User: How can an antibody grip a site made of loops, where exposed hydrophobic side chains sit among charges, amides and bare backbone? The target is an EfeO-type cupredoxin-like domain-containing protein from Azospirillum.

Target sequence: MMSERGFAVGAAVLALWVGTAWAAEVVVEQQNKAFTPPSVTAQVGDTLTFTNGDLYTHNMFSGTLGHEFNLGGQNPGEKKSIRLTKAGTFEVECQIHPRMHLTVTVK

Starting antibody Fv: VH: EVQLVQSGAEVKKPGESLKISCRGSGYSFTSYFVGWVRQMPGKGLEWMGIIYPEYGEARYSPSFQGQVTISADKSINTAYLQWSSLKASDTAMYYCARVDVDWSTFNEWSDYWGQGTLVTVSS VL: DIQMTQSPSSLSASVGDRVTITCRASQSIRSYLNWYQQKPGKTPKLLIYAASKLQSGVPSRFSGSGSGTDFTLTISSLQPEDFATYYCQQDFIPDKISFGQGTKVEIK

Advisor: It has to cover the nonpolar patches while giving partners to the polar groups it takes from water. Every structure and binding effect described here is a computational prediction, not a measurement. H: and L: mark the antibody's heavy and light chains, numbered sequentially, and residues without a prefix are the target's. Each variant is built on and compared with the incumbent, the best design so far.

User: What does H:Val101 to Ile do in CDR-H3?

Advisor: It is computed to be favorable, and becomes the incumbent. Valine makes no steady contact, whereas isoleucine just reaches Gln95 and Ile96. Its extra carbon probably fills a little space while preserving the branched shape.

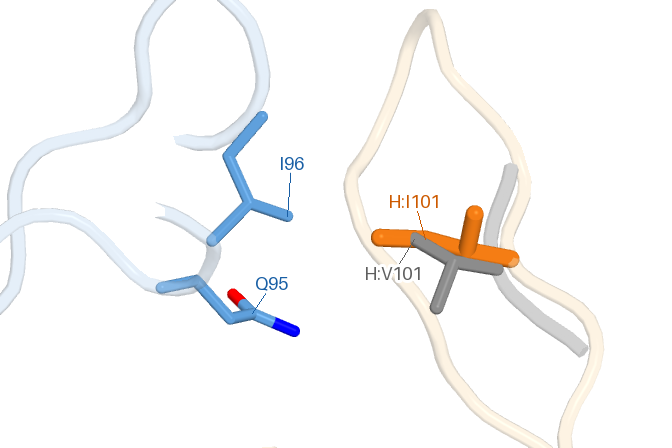
H:Val101 to Ile beside Gln95 and Ile96, with the old side chain gray, the new one orange and the target blue. In every panel, a dashed line is a polar contact in that particular model; the description keeps to bonds found in a majority of the models.

User: And H:Ile101 to Gly with L:Phe92 to Ile?

Advisor: The pair is expected to hurt badly, so the incumbent stays. Before, H:Ile101 grazes Gln95 and Ile96, while L:Phe92 in CDR-L3 lies against Phe69 and Asn70 and hydrogen-bonds to Asn70 through its backbone. The variant cannot be placed reliably. Glycine may loosen its loop, and isoleucine may replace the flat ring poorly.

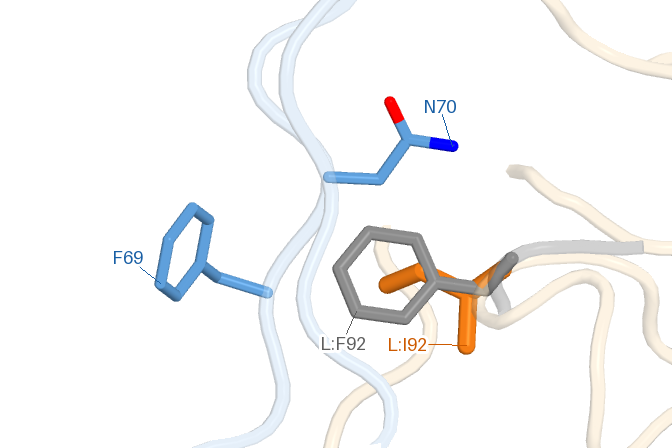
L:Phe92 to Ile, with Phe69 and Asn70.

User: What about H:Glu57 to Asp, H:Arg59 to Lys and L:Phe92 to Pro?

Advisor: These are computed to be very unfavorable and are dropped. In the incumbent's CDR-H2, H:Glu57 pairs with Arg99, and H:Arg59 with Glu93 and the backbone of Cys94 and Gln95. No dependable pose emerges afterward. The charges survive, but reach and hydrogen-bonding geometry change, while proline removes the ring against Phe69 and constrains the backbone. Any of these could matter.

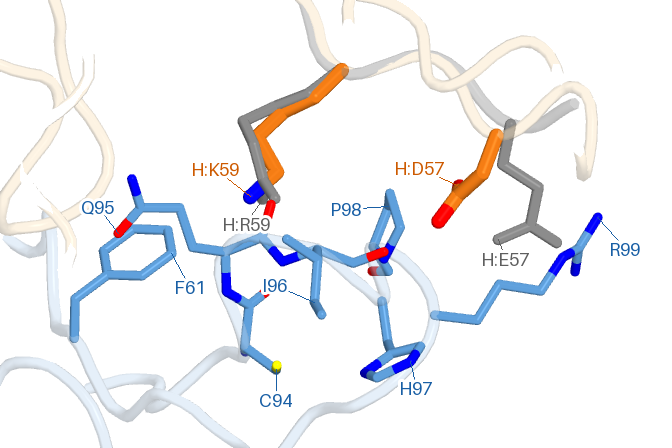
H:Arg59 to Lys and H:Glu57 to Asp, laid onto the earlier pose near Cys94, Gln95 and Arg99.

User: How does H:Glu57 to Gln fare with L:Pro94 to Val?

Advisor: Expect it to hurt greatly, leaving the incumbent in place. Glutamine cannot form the salt bridge to Arg99, and valine lacks the rigid ring that rests on Phe61 and Gln95. The pose becomes uncertain, so these explanations are inferences.

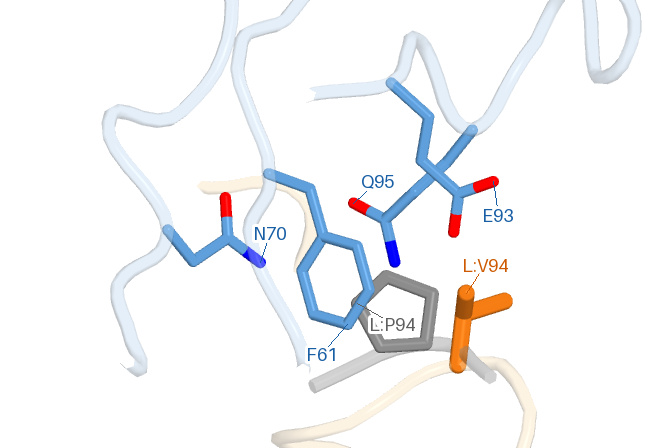
L:Pro94 to Val, near Phe61 and Gln95.

User: Suppose we take H:Tyr55 to Leu, H:Arg59 to Tyr and H:Thr105 to His?

Advisor: That set is computed to be strongly unfavorable and is discarded. Originally, H:Tyr55 rests on His97, H:Arg59 pairs with Glu93, and H:Thr105 brushes Gly72 and Gly73. Lost charge pairing or crowding near the glycines could be responsible, but there is no trustworthy pose to inspect.

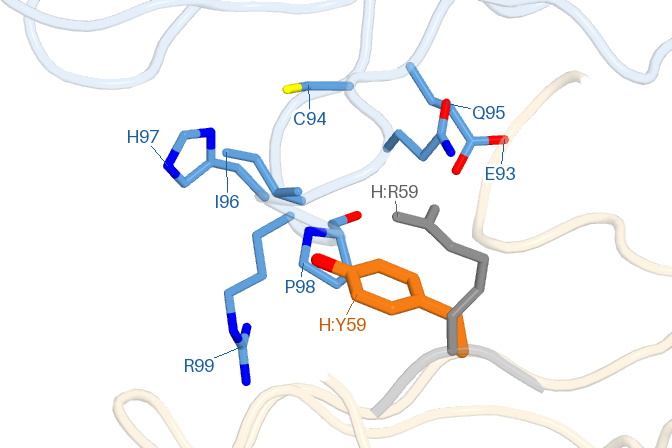
H:Arg59 to Tyr, laid onto the earlier pose near Glu93, Cys94 and Gln95.

User: What happens with H:Val99 to Thr and L:Asp95 to Ser?

Advisor: Together they are expected to help, and both enter the incumbent. Serine keeps the contact with Phe61 and removes a negative charge close to Glu93, plausibly easing repulsion. H:99 has no steady contact either way. H:Arg59 loses its contacts with Phe61, Glu93 and Cys94 in this model, so the gain is not simply more contact.

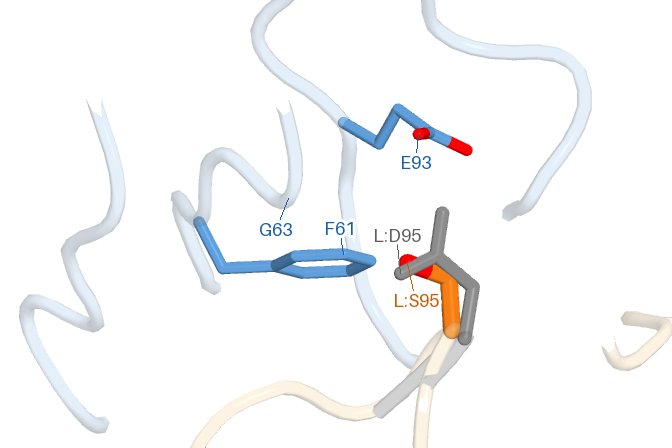
L:Asp95 to Ser, with Phe61, Gly63 and Glu93.

User: And H:Phe33 to Arg, H:Trp103 to Tyr and H:Glu108 to Ser?

Advisor: This combination is computed to be favorable and takes over as incumbent. H:33 in CDR-H1 and H:103 in CDR-H3 still lie against Ile96, and serine preserves the hydrogen bond from H:108 to Gln95. H:Tyr52 gains packing on Gln95 and Pro98 and a bond to the Gln95 backbone, which H:Arg59 gives up. H:Tyr55 leaves Ile96 and His97. The benefit may come from this resettling, with no single edit isolated.

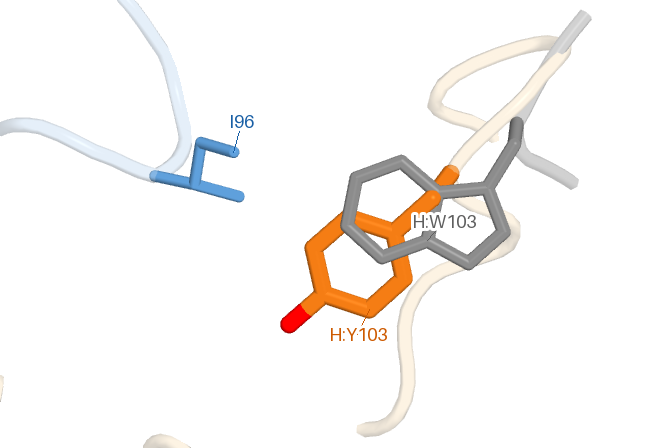
H:Trp103 to Tyr, beside Ile96.

User: What of H:Ile101 to Asn, H:Phe106 to His, L:Arg30 to Leu and L:Ser95 to Phe?

Advisor: They are expected to hurt severely, and none is kept. In the incumbent, H:Phe106 nestles among Thr57, His58, Asn59, Gly72, Gly73, Gln95 and Ile96, with H:Ile101 also against the last two. L:Arg30 in CDR-L1 bonds to the Asn70 backbone, and L:Ser95 touches Phe61. The variant finds no reliable placement. Making packed side chains polar, removing a hydrogen-bond donor and adding bulk could each contribute.

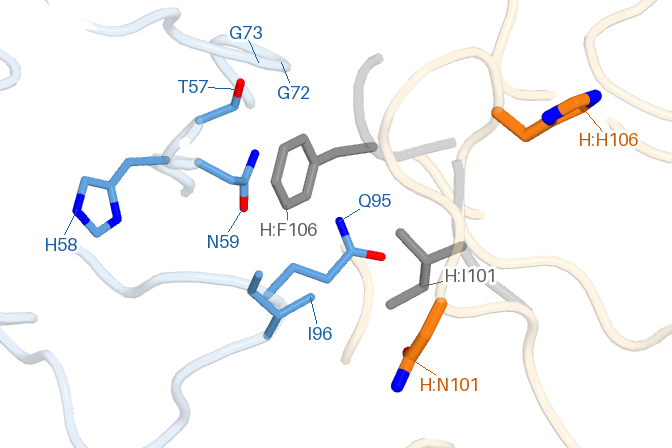
H:Phe106 to His and H:Ile101 to Asn, laid onto the earlier pose near Asn59, Gly73, Gln95 and Ile96.

User: How about H:Arg59 to Met, H:Phe106 to Tyr and L:Arg30 to Lys?

Advisor: The result is computed to be highly unfavorable, so the incumbent holds. Tyrosine keeps the ring's packing and adds hydrogen bonds to Thr57, though the backbone bond to Gln95 goes. Lysine still reaches Asn70. Methionine touches Phe61 but forfeits arginine's bond to the Pro98 backbone and its Glu93 salt bridge, present again in the incumbent. H:Tyr55 also leaves Arg99. Weakened CDR-H2 anchoring is a plausible cause.

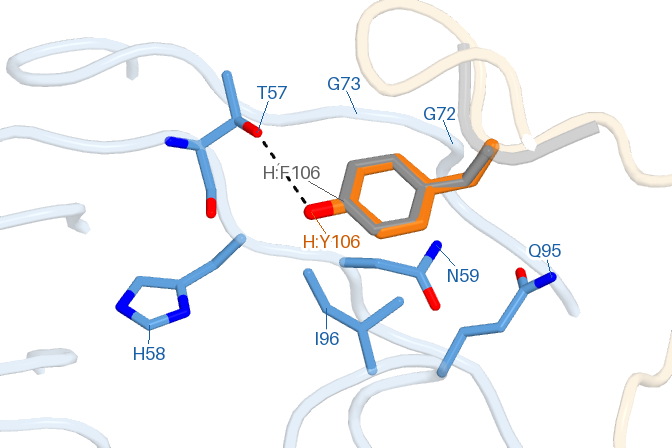
H:Phe106 to Tyr, with Thr57, Asn59, Gln95 and Ile96.

User: What does H:Arg59 to Val do alone?

Advisor: By itself it is expected to hurt a great deal, and it is set aside. Valine makes no steady contact, losing both Glu93 and Pro98, and H:Tyr55 again leaves Arg99. This isolates the position, suggesting that arginine's long, charged side chain helps seat the whole loop.

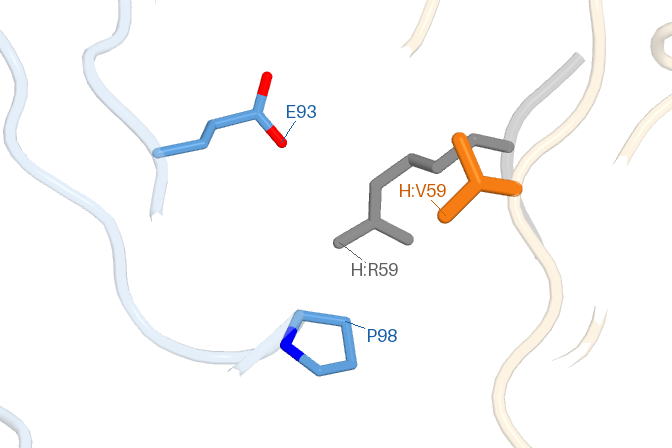
H:Arg59 to Val, with Glu93 and Pro98.

User: And H:Ser104 to Asp with L:Arg30 to Lys?

Advisor: The pair is computed to be about neutral, and the incumbent is unchanged. Aspartate skims Gly73 just as serine does, lysine keeps the bond to the Asn70 backbone, and L:Tyr32 gains packing on Asn70. Either basic side chain seems able to supply that hydrogen bond.

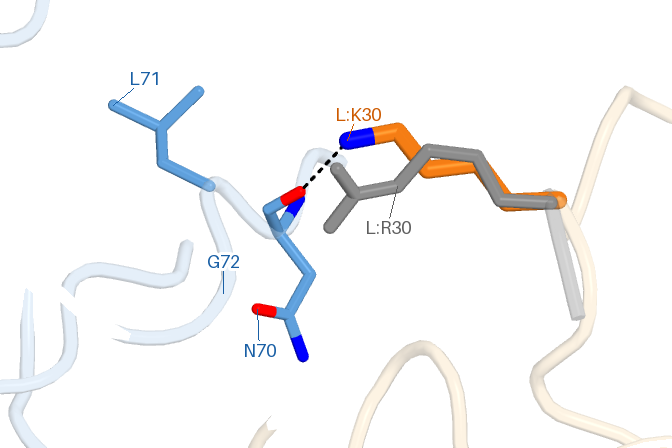
L:Arg30 to Lys, near Asn70, Leu71 and Gly72.

User: What follows from H:Arg33 to Phe, H:Tyr103 to Phe and L:Arg30 to Ser?

Advisor: These edits are expected to hurt and are not carried forward. Both phenylalanines still meet Ile96, but serine loses the bond to Asn70. H:Tyr52 stops packing on Gln95, and H:Tyr55 trades Pro98 and Arg99 for His97, while H:Arg59 regains Phe61 and Cys94. This partial return to the starting arrangement suggests that covering Ile96 is not enough.

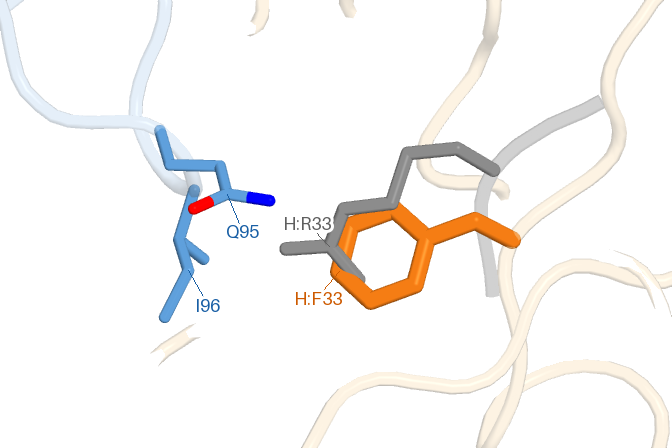
H:Arg33 to Phe, beside Gln95 and Ile96.

User: What about H:Arg33 to Asn, H:Phe106 to Leu, L:Phe92 to Trp and L:Pro94 to Leu?

Advisor: Computed to be very unfavorable, this variant is also left behind. Asparagine no longer reaches Ile96, and leucine at H:106 loses Thr57, His58 and Gln95. Tryptophan preserves the contacts with Phe69 and Asn70, while leucine at L:94 gives up Phe61 but adds a backbone bond to Gln95. Thinner packing may outweigh such gains, though the edits cannot be separated.

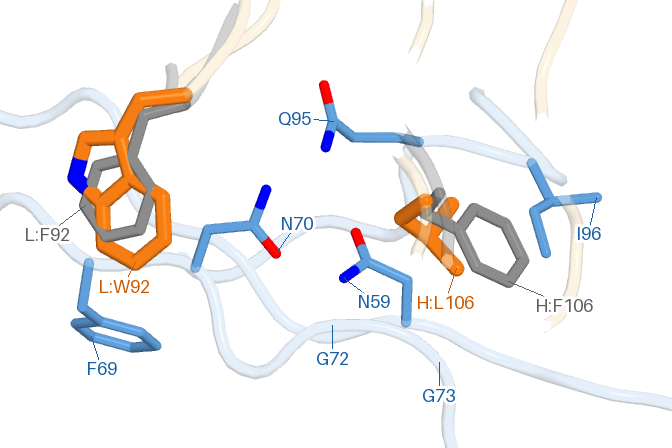
H:Phe106 to Leu and L:Phe92 to Trp, with Asn59, Phe69, Asn70 and Ile96.

User: And H:Ser31 to Lys, H:Trp109 to Tyr, L:Arg30 to Lys and L:Ile97 to Tyr?

Advisor: The four are expected to help, forming the new incumbent. Neither heavy-chain position contacts the target steadily before or after. L:Lys30 keeps the Asn70 bond, L:Tyr97 newly grazes Gln95, and L:Tyr32 gains Asn70. Meanwhile H:Phe106 loses His58, L:Ile93 loses Phe69 and L:Ser95 loses Phe61. The contacts do not clearly explain the improvement.

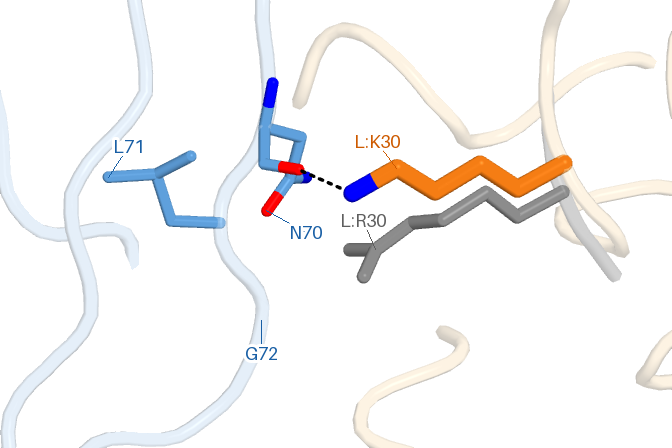
L:Arg30 to Lys, with Asn70, Leu71 and Gly72.

User: How do H:Tyr103 to Trp, H:Phe106 to Tyr and L:Ile93 to Phe fare?

Advisor: They are computed to be strongly unfavorable, and the incumbent stands. Tryptophan still meets Ile96. Tyrosine at H:106 hydrogen-bonds to Thr57 and, through its backbone, to Gln95, but stops packing on Asn59, Gln95 and Ile96. Phenylalanine at L:93 keeps Glu68 and loses Gly63. Added polar bonds apparently fail to repay the lost fit.

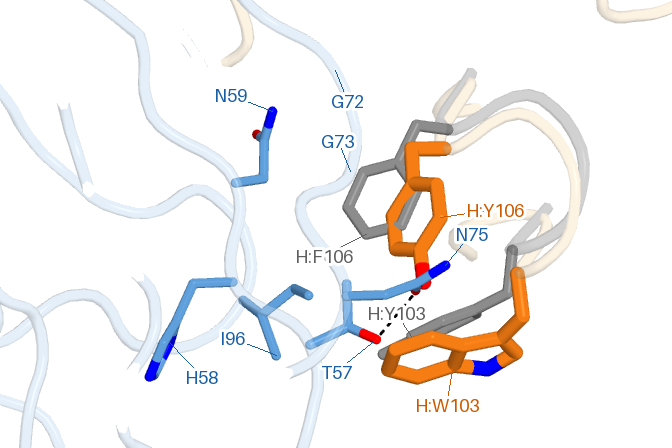
H:Phe106 to Tyr and H:Tyr103 to Trp, with Thr57, Asn59 and Ile96.

User: Which design is best overall, and what does this target want?

Advisor: The last incumbent, which is computed to be far more favorable than the start and has a confidently modelled interface. It carries H:Lys31, H:Arg33, H:Thr99, H:Ile101, H:Tyr103, H:Ser108, H:Tyr109, L:Lys30, L:Ser95 and L:Tyr97.

Final sequence: VH: EVQLVQSGAEVKKPGESLKISCRGSGYSFTKYRVGWVRQMPGKGLEWMGIIYPEYGEARYSPSFQGQVTISADKSINTAYLQWSSLKASDTAMYYCARTDIDYSTFNSYSDYWGQGTLVTVSS VL: DIQMTQSPSSLSASVGDRVTITCRASQSIKSYLNWYQQKPGKTPKLLIYAASKLQSGVPSRFSGSGSGTDFTLTISSLQPEDFATYYCQQDFIPSKYSFGQGTKVEIK

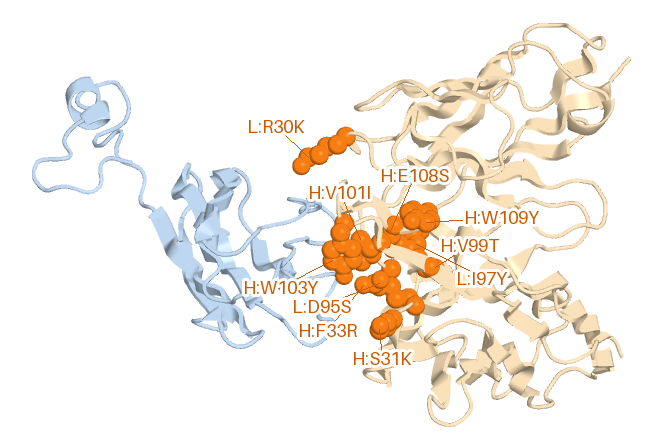
The final complex, with the target pale blue, the binder pale orange and side chains that differ from the start as orange spheres.

Advisor: The predictions favor close packing around Gln95 and Ile96 by H:Ile101, H:Tyr103 and H:Phe106, with H:Arg33 and H:Tyr52 bonding to the Gln95 backbone. Beside that patch, they favor complementary charges, H:Arg59 for Glu93 and H:Glu57 for Arg99, with H:Tyr55 covering Pro98. On the light chain, they favor an aromatic ring at L:92 against Phe69, proline at L:94 against Phe61, a long donor at L:30 for the Asn70 backbone, and a small neutral residue at L:95.

They argue most directly against shortening and neutralizing H:Arg59. Replacing H:Phe106, H:Glu57, L:Phe92 or L:Pro94, or placing an acid near Glu93, also looks risky, though that evidence comes only from combined edits.